# A helical minibinder against a Bacteroidota nuclear pore complex subunit

The starting design was an 89-residue minibinder that laid its first helix across a mostly helical face of the target, a Bacteroidota protein annotated as a nuclear pore complex subunit (possibly one domain of it). All structures and outcomes here were computed, so they are plausible estimates rather than measurements.

Target sequence: MLLCKKILPTKNTPELVLNPDGVIVIKGRSISGEVKGLPPQVDAWLEEYLSDPAESTIIEIRLEYIGGFSSGYYVEIVKKIKTVLLKGKKLIINWYYEEGDEDILEKGECFSIYLDLPFNFVMIKDPSLHKKL

Starting design: GPLTPKQKELRKILIQTKTIDFFIMFKYFPIRMAGKISQADQDEVDALEAKTEAKLAELGNYKNLTDGEFNRLLREIESLHAQIEKILQ

Backbone model:
Amino acid sequence: MLLCKKILPTKNTPELVLNPDGVIVIKGRSISGEVKGLPPQVDAWLEEYLSDPAESTIIEIRLEYIGGFSSGYYVEIVKKIKTVLLKGKKLIINWYYEEGDEDILEKGECFSIYLDLPFNFVMIKDPSLHKKL
Amino acid sequence: GPLTPKQKELRKILIQTKTIDFFIMFKYFPIRMAGKISQADQDEVDALEAKTEAKLAELGNYKNLTDGEFNRLLREIESLHAQIEKILQ
Repeated sequence: MLLCKKILPTKNTPELVLNPDGVIVIKGRSISGEVKGLPPQVDAWLEEYLSDPAESTIIEIRLEYIGGFSSGYYVEIVKKIKTVLLKGKKLIINWYYEEGDEDILEKGECFSIYLDLPFNFVMIKDPSLHKKL
Repeated sequence: GPLTPKQKELRKILIQTKTIDFFIMFKYFPIRMAGKISQADQDEVDALEAKTEAKLAELGNYKNLTDGEFNRLLREIESLHAQIEKILQ
């Protein structure tokens, strides 16, 4: 039985939540030069998940910042998960960005092009705008 | 507000340039993760990547750049990419 795996965030690495029901969450900050590799338990978890994936896999990506080379780990994770399509399973990728954050939106577009995968770009409105009303 | 036609063209070039940067950085990702390049080469590539990232950030301000400034940044990024590839190949 595959269990949910959580990797706690640091200042320089995002939180990862790996659910066997197919919901994958990558949230936080990924700073170039500080990330040397994802924990081996992530690779092991993905290998087991991908042997019998859920009918739908949903990747939720909510990055406040993402640096150059450290992007490679998240690219490799998504590449591995992309293989669910070869098994006839569904894959949905939701890329979240705050309203006005053109840098994060542009990085998501680059990921989508590089990976040859459509992303859903989901704008997060600034909660402080609701308080001003 | 919506982008002008010229701004849409510049943004497309920006996205293409950032995507090329991804291609170059990740072409050698397995070799770099496996430790198959020297520490000195890895340090030099890291420094060049930092310079490239700074130039890409300047290019991201394309709404405020002249054509000459935009094209100069593109050429500088291409030169940095070439230097990185020379080290990693």

At one end, binder R11 formed a salt bridge with target E109, and binder K18 with target D103 and E106. In the middle, binder F22, F23 and F26 covered a patch including target V75, C110, F111 and Y114. At the other end, binder F29, R32 and M33 gathered around target F69.

Every mutation was made in the binder, on the current lead, and was kept only when its mutant took over the lead.

## 1. L14->E, R32->E and E53->Q

R32 had rested on target F69, while L14 and E53 grazed target E106 and G68, respectively. The mutant scored far below the starting design and could not be placed reliably. New carboxylates beside an acidic residue and an aromatic ring may have been unfavorable, but no mutation was isolated.

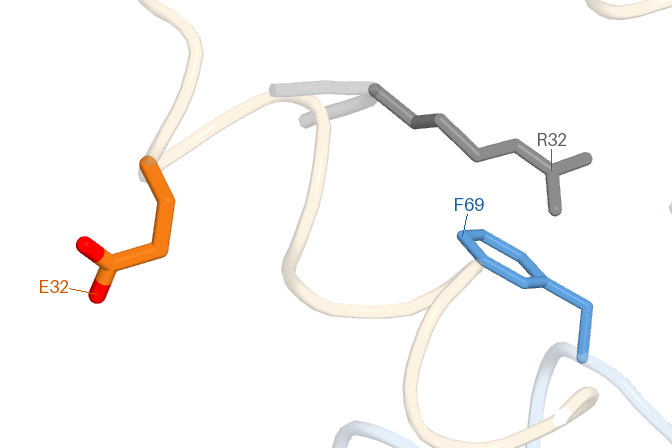
R32->E near target F69, overlaid on the earlier pose, with the old side chain gray, the new one orange and target residues blue. Only one of the repeated predictions is pictured each time, with dashes for its possible hydrogen bonds; only those that persist from model to model count as bonds in the text.

## 2. F26->H, P30->N and R32->V

F26 had covered target S71, G72, V75 and Y114, P30 had no stable partner, and R32 lay on target F69. This mutant far outperformed the start in silico and became the current lead. H26 retained target V75 and Y114 and hydrogen-bonded to target E76, which N30 also brushed. V32 stayed on target F69, joined by binder Y28. Histidine plausibly suited this boundary between nonpolar and acidic surface, although all three mutations shared the result.

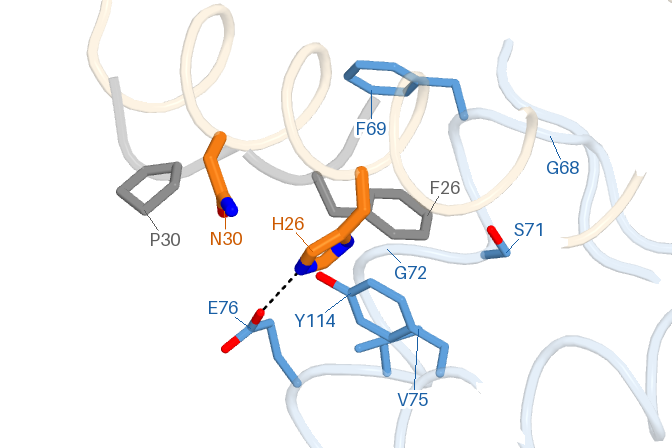
F26->H and P30->N, with target V75, E76 and Y114.

## 3. T19->A and H26->N

T19 had touched target I113, and H26 spanned target V75, E76 and Y114. The mutant was expected to be a weaker binder than the current lead. A19 kept its contact, but N26 held only target Y114, suggesting that asparagine lacked the ring's reach and packing surface.

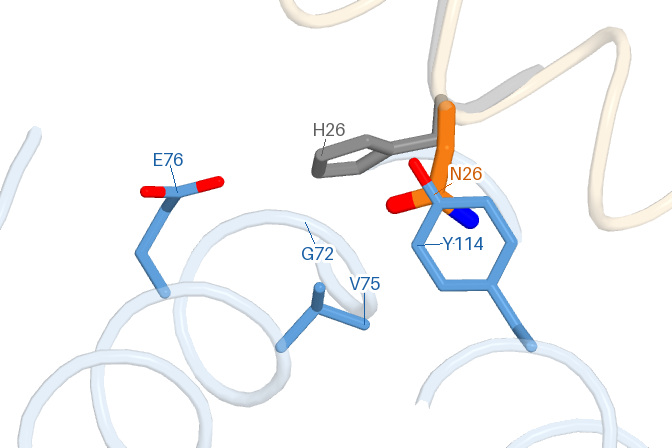
H26->N, with target G72, V75, E76 and Y114.

## 4. R11->A and K18->A

These side chains had supplied the salt bridges to target E109, D103 and E106. The mutant scored far below the current lead. It bound differently in the model, with A11 on target C110 and A18 skimming target F69, S71 and G72. The charge pairs had probably helped to position the helix.

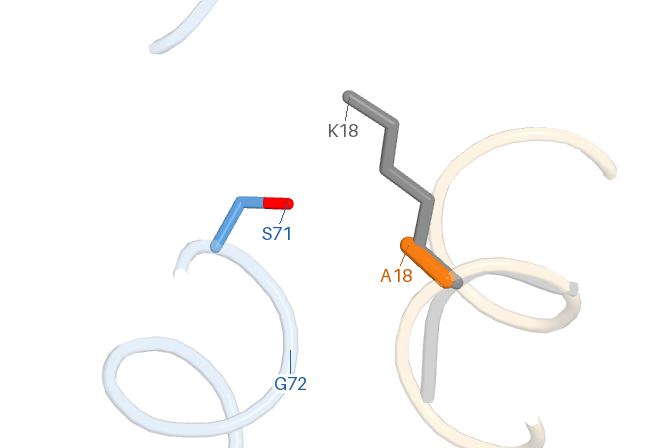
K18->A near target S71 and G72, with the old binder overlaid on the new pose.

## 5. L14->F, F22->W and N30->Q

F22 had nestled among target S71, V75, F111 and Y114, while L14 and N30 grazed target E106 and E76. The mutant underperformed the current lead by a wide margin in silico. F14 settled on target E106 and Q30 remained marginal, but W22 lost target Y114, and binder K18 lost its bridge to target D103. Tryptophan may have been too bulky here.

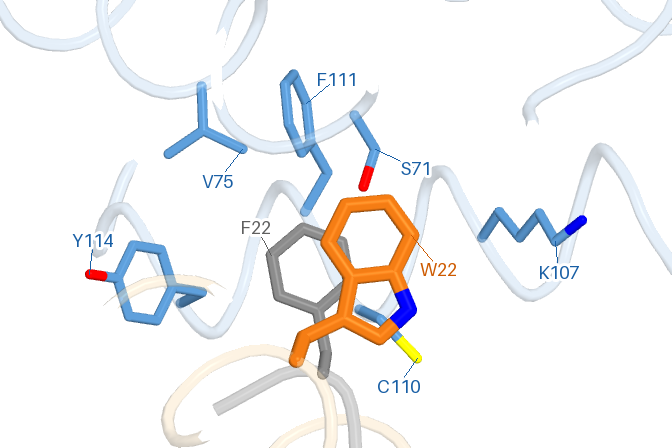
F22->W, with target S71, V75, F111 and Y114.

## 6. F23->Y and F29->I

F23 had leaned on target Y114, and F29 on target F69, G72 and Y73. A much weaker binder was predicted. Y23 kept its partner, but I29 reached only target G72, and binder V32 slipped off target F69. The shorter, branched isoleucine probably could not replace a broad ring, though the tyrosine may also have contributed.

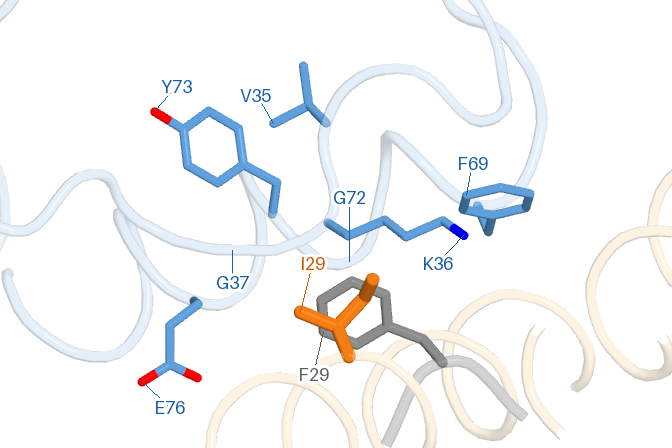
F29->I, with target F69, G72, Y73 and E76.

## 7. K18->L and F23->A

K18 had paired with target D103 and E106, and F23 lay against target Y114. The mutant scored above the current lead and replaced it. L18 and binder I15 now met target C110, while A23 still touched target Y114. Binder T19 moved from target I113 to Y114, and binder F22 traded target V75 and Y114 for K107. Less bulk at position 23 and a nonpolar residue at 18 may together have seated the helix better.

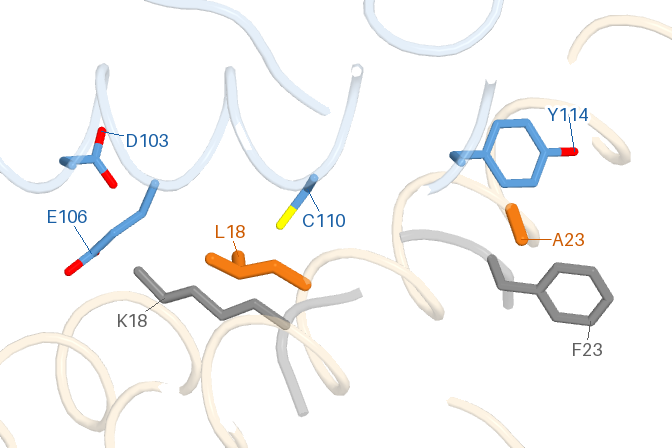
K18->L and F23->A, with target D103, E106, C110 and Y114.

## 8. M25->F and M33->Y

M25 had contacted target G68, and M33 target P39. The mutant scored far below the current lead, and no dependable pose emerged. Rigid rings may have fitted less readily than flexible methionines, but there were no contacts to confirm this.

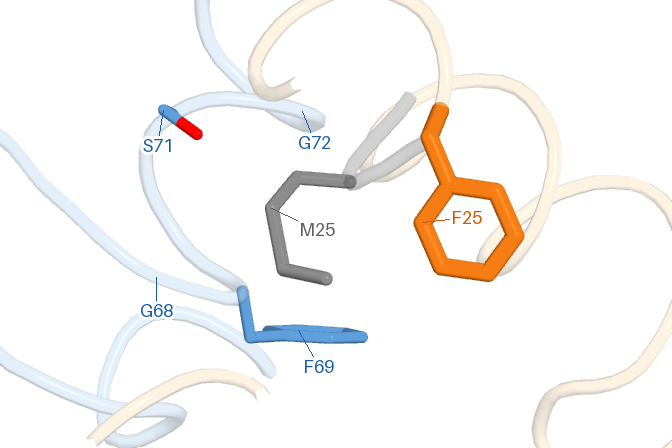
M25->F overlaid on the earlier pose, with target G68, F69, S71 and G72.

## 9. L14->Y and F29->L

L14 had brushed target E106, while F29 spread over target F69, G72, Y73 and E76. In silico, the mutant underperformed the current lead. The binder shifted, with Y14 against target E106 and L29 against only target S71. As with isoleucine, an aliphatic side chain seemed a poor substitute for the ring.

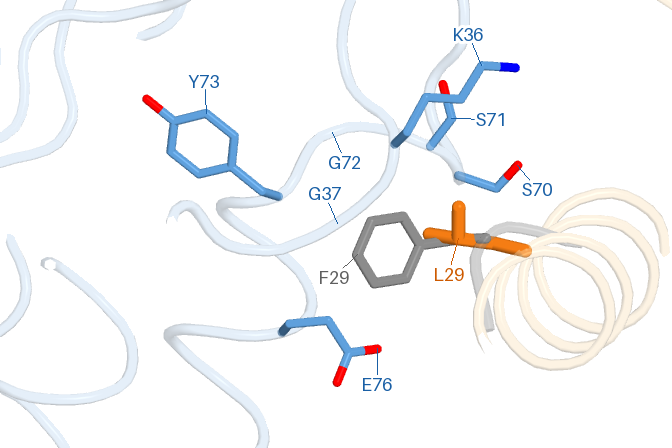
F29->L, with target S71, G72, Y73 and E76.

## 10. L18->M and F22->L

L18 had touched target C110, and F22 target K107 and F111. The mutant was expected to be a stronger binder and became the current lead. M18 stretched along target E106, K107 and C110, while L22 fitted among target S71, V75, C110, F111 and Y114. Taken with the tryptophan mutant, this suggested a pocket suited to a compact hydrophobic group, though leucine was not tested alone.

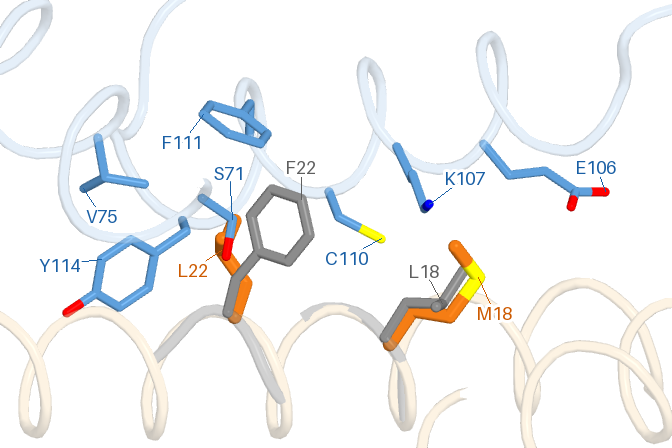
F22->L and L18->M, with target V75, E106, K107, C110, F111 and Y114.

## 11. R11->V, H26->D and E53->S

R11 had bridged to target E109, H26 had hydrogen-bonded to target E76 and Y114, and E53 to the backbone of target G68. The mutant fell far below the current lead and had no reliable placement. Besides removing these partners, it presumably set an aspartate against target E76, inviting repulsion.

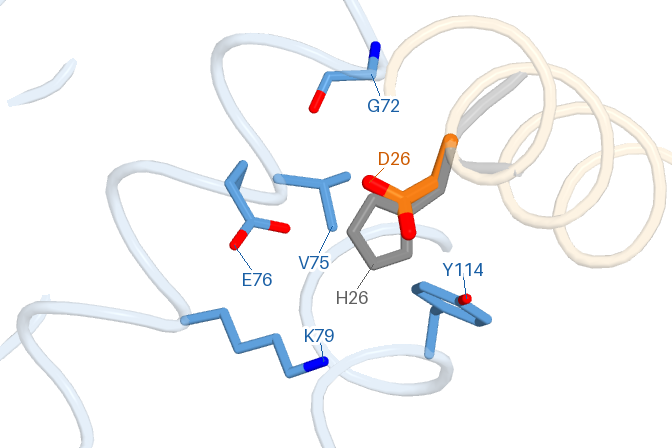
H26->D overlaid on the earlier pose, with target V75, E76, K79 and Y114.

## 12. Y28->F and Q42->L

Y28 had rested on target F69, and Q42, in the second helix, had hydrogen-bonded to target K36. The mutant scored about level with the current lead, which was retained. F28 preserved the ring contact, and L42 merely grazed target K36. Neither the hydroxyl nor this peripheral hydrogen bond appeared essential.

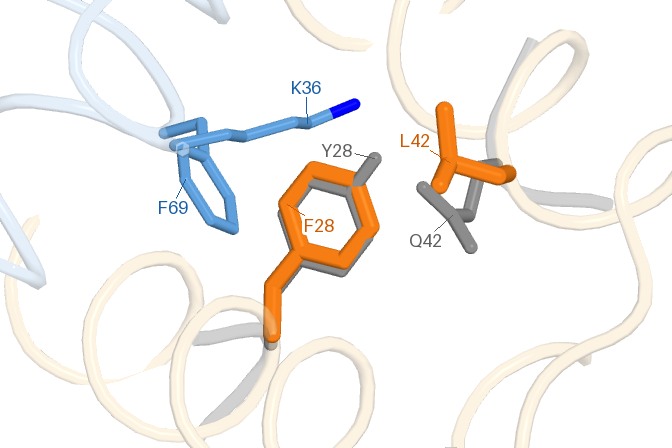
Y28->F and Q42->L, with target K36 and F69.

## 13. M18->K and Y28->K

M18 had lain along target E106, K107 and C110, and Y28 on target F69. Predicted binding was essentially unchanged, and the current lead stood. K18 restored the bridges to target D103 and E106, and K28 stayed on target F69, while binder Q42 and E53 lost their hydrogen bonds. Position 18 apparently could work through either packing or charge pairing.

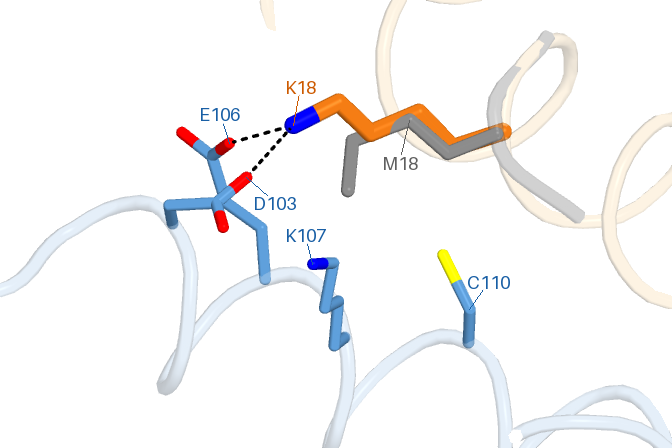
M18->K, with target D103, E106, K107 and C110.

## 14. M33->E and N64->A

Neither M33 nor the loop residue N64 had a persistent target contact. The mutant roughly matched the current lead in silico and was not kept. A64 remained free, E33 approached the like-charged target D43, and binder E49 gained contact with target G68. Any repulsion at this rim was presumably mild or offset.

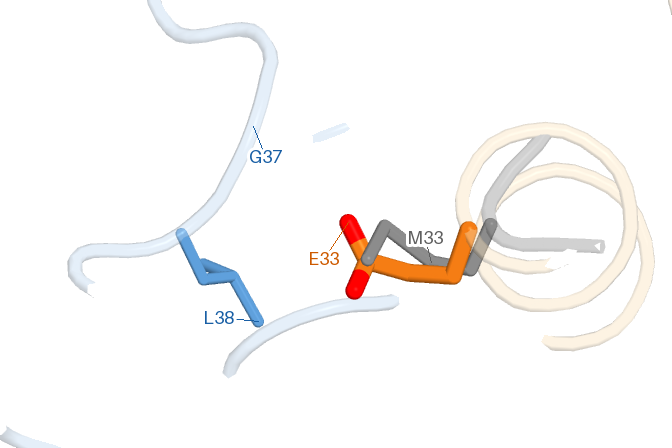
M33->E, with target G37 and L38.

## 15. L10->Q and Y28->F

L10 had made no lasting target contact, whereas Y28 touched target F69. The mutant was expected to be a far weaker binder. It adopted another pose, with F28 on target R29 and Y65 and Q10 still unengaged. Since Y28->F was tolerated in mutant 12, L10->Q was the likelier cause. The contacts did not explain why, but leucine may have supported the binder's own fold.

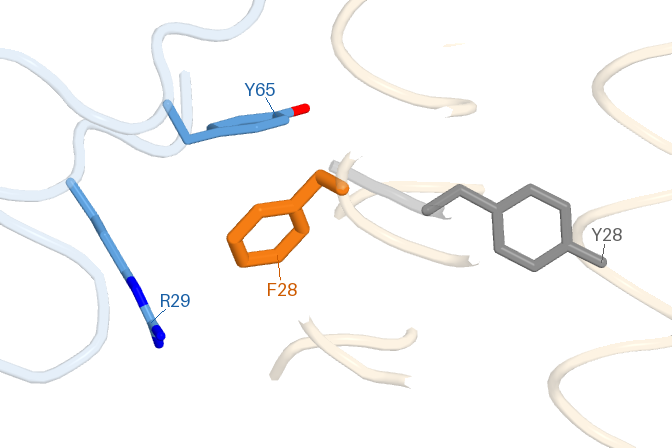
Y28->F near target R29 and Y65, with the old binder overlaid on the new pose.

## 16. F29->R and M33->R

F29 had covered target F69, G72, Y73 and E76, while M33 had no regular partner. The mutant greatly underperformed the current lead in silico. In its altered pose, R29 found no stable contact and R33 lay near the like-charged target K11. Losing the aromatic anchor again offered a likely explanation.

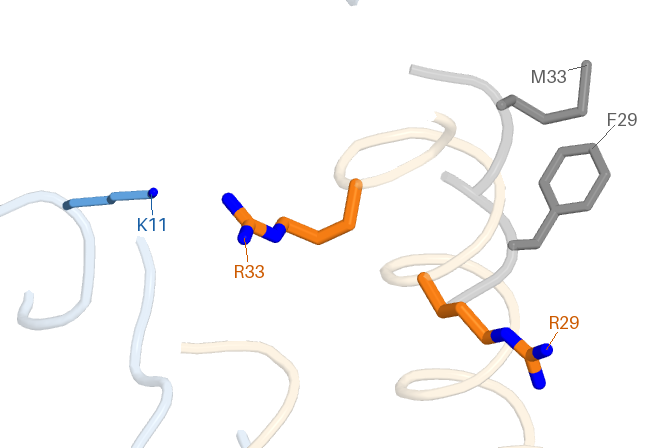
F29->R and M33->R, with target K11 and the old binder overlaid on the new pose.

## 17. M33->Y and Q42->Y

M33 had lacked a steady partner, and Q42 had hydrogen-bonded to target K36. The mutant scored far below the current lead. It docked differently, with Y33 just reaching target E106 and Y42 disengaged. Because that hydrogen bond had seemed dispensable, added bulk at the rim was a more plausible cause.

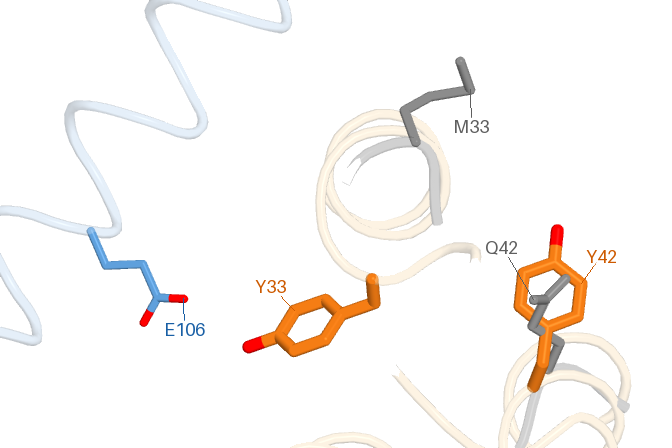
M33->Y and Q42->Y, with target E106 and the old binder overlaid on the new pose.

## The final design and the target's preferences

Mutant 10 was the best overall, scoring far above the start with a confidently predicted interface. Its net mutations were K18->M, F22->L, F23->A, F26->H, P30->N and R32->V.

Final design: GPLTPKQKELRKILIQTMTIDLAIMHKYFNIVMAGKISQADQDEVDALEAKTEAKLAELGNYKNLTDGEFNRLLREIESLHAQIEKILQ

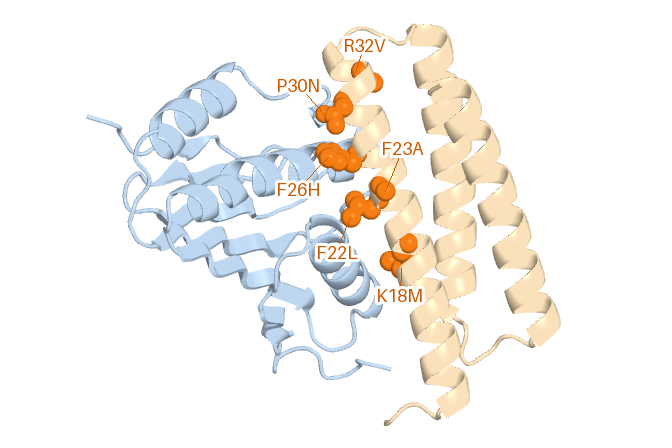
The final complex, with the target pale blue, the binder pale orange and side chains that differ from the start as orange spheres.

The predictions favored a helix with modest hydrophobic side chains over target C110, F111 and Y114: leucine at binder position 22, alanine at 23 and methionine at 18, where lysine also appeared acceptable. They favored histidine at 26 to pack while hydrogen-bonding to target E76, phenylalanine at 29 against target F69 and Y73, and arginine at 11 opposite target E109.

They disfavored replacing binder F29 or H26, removing both basic residues at 11 and 18, adding bulky rings at 22, 25, 33 or 42, placing acids at 14 and 32, and making position 10 polar. Because mutations always came in groups, each of these preferences remained an inference.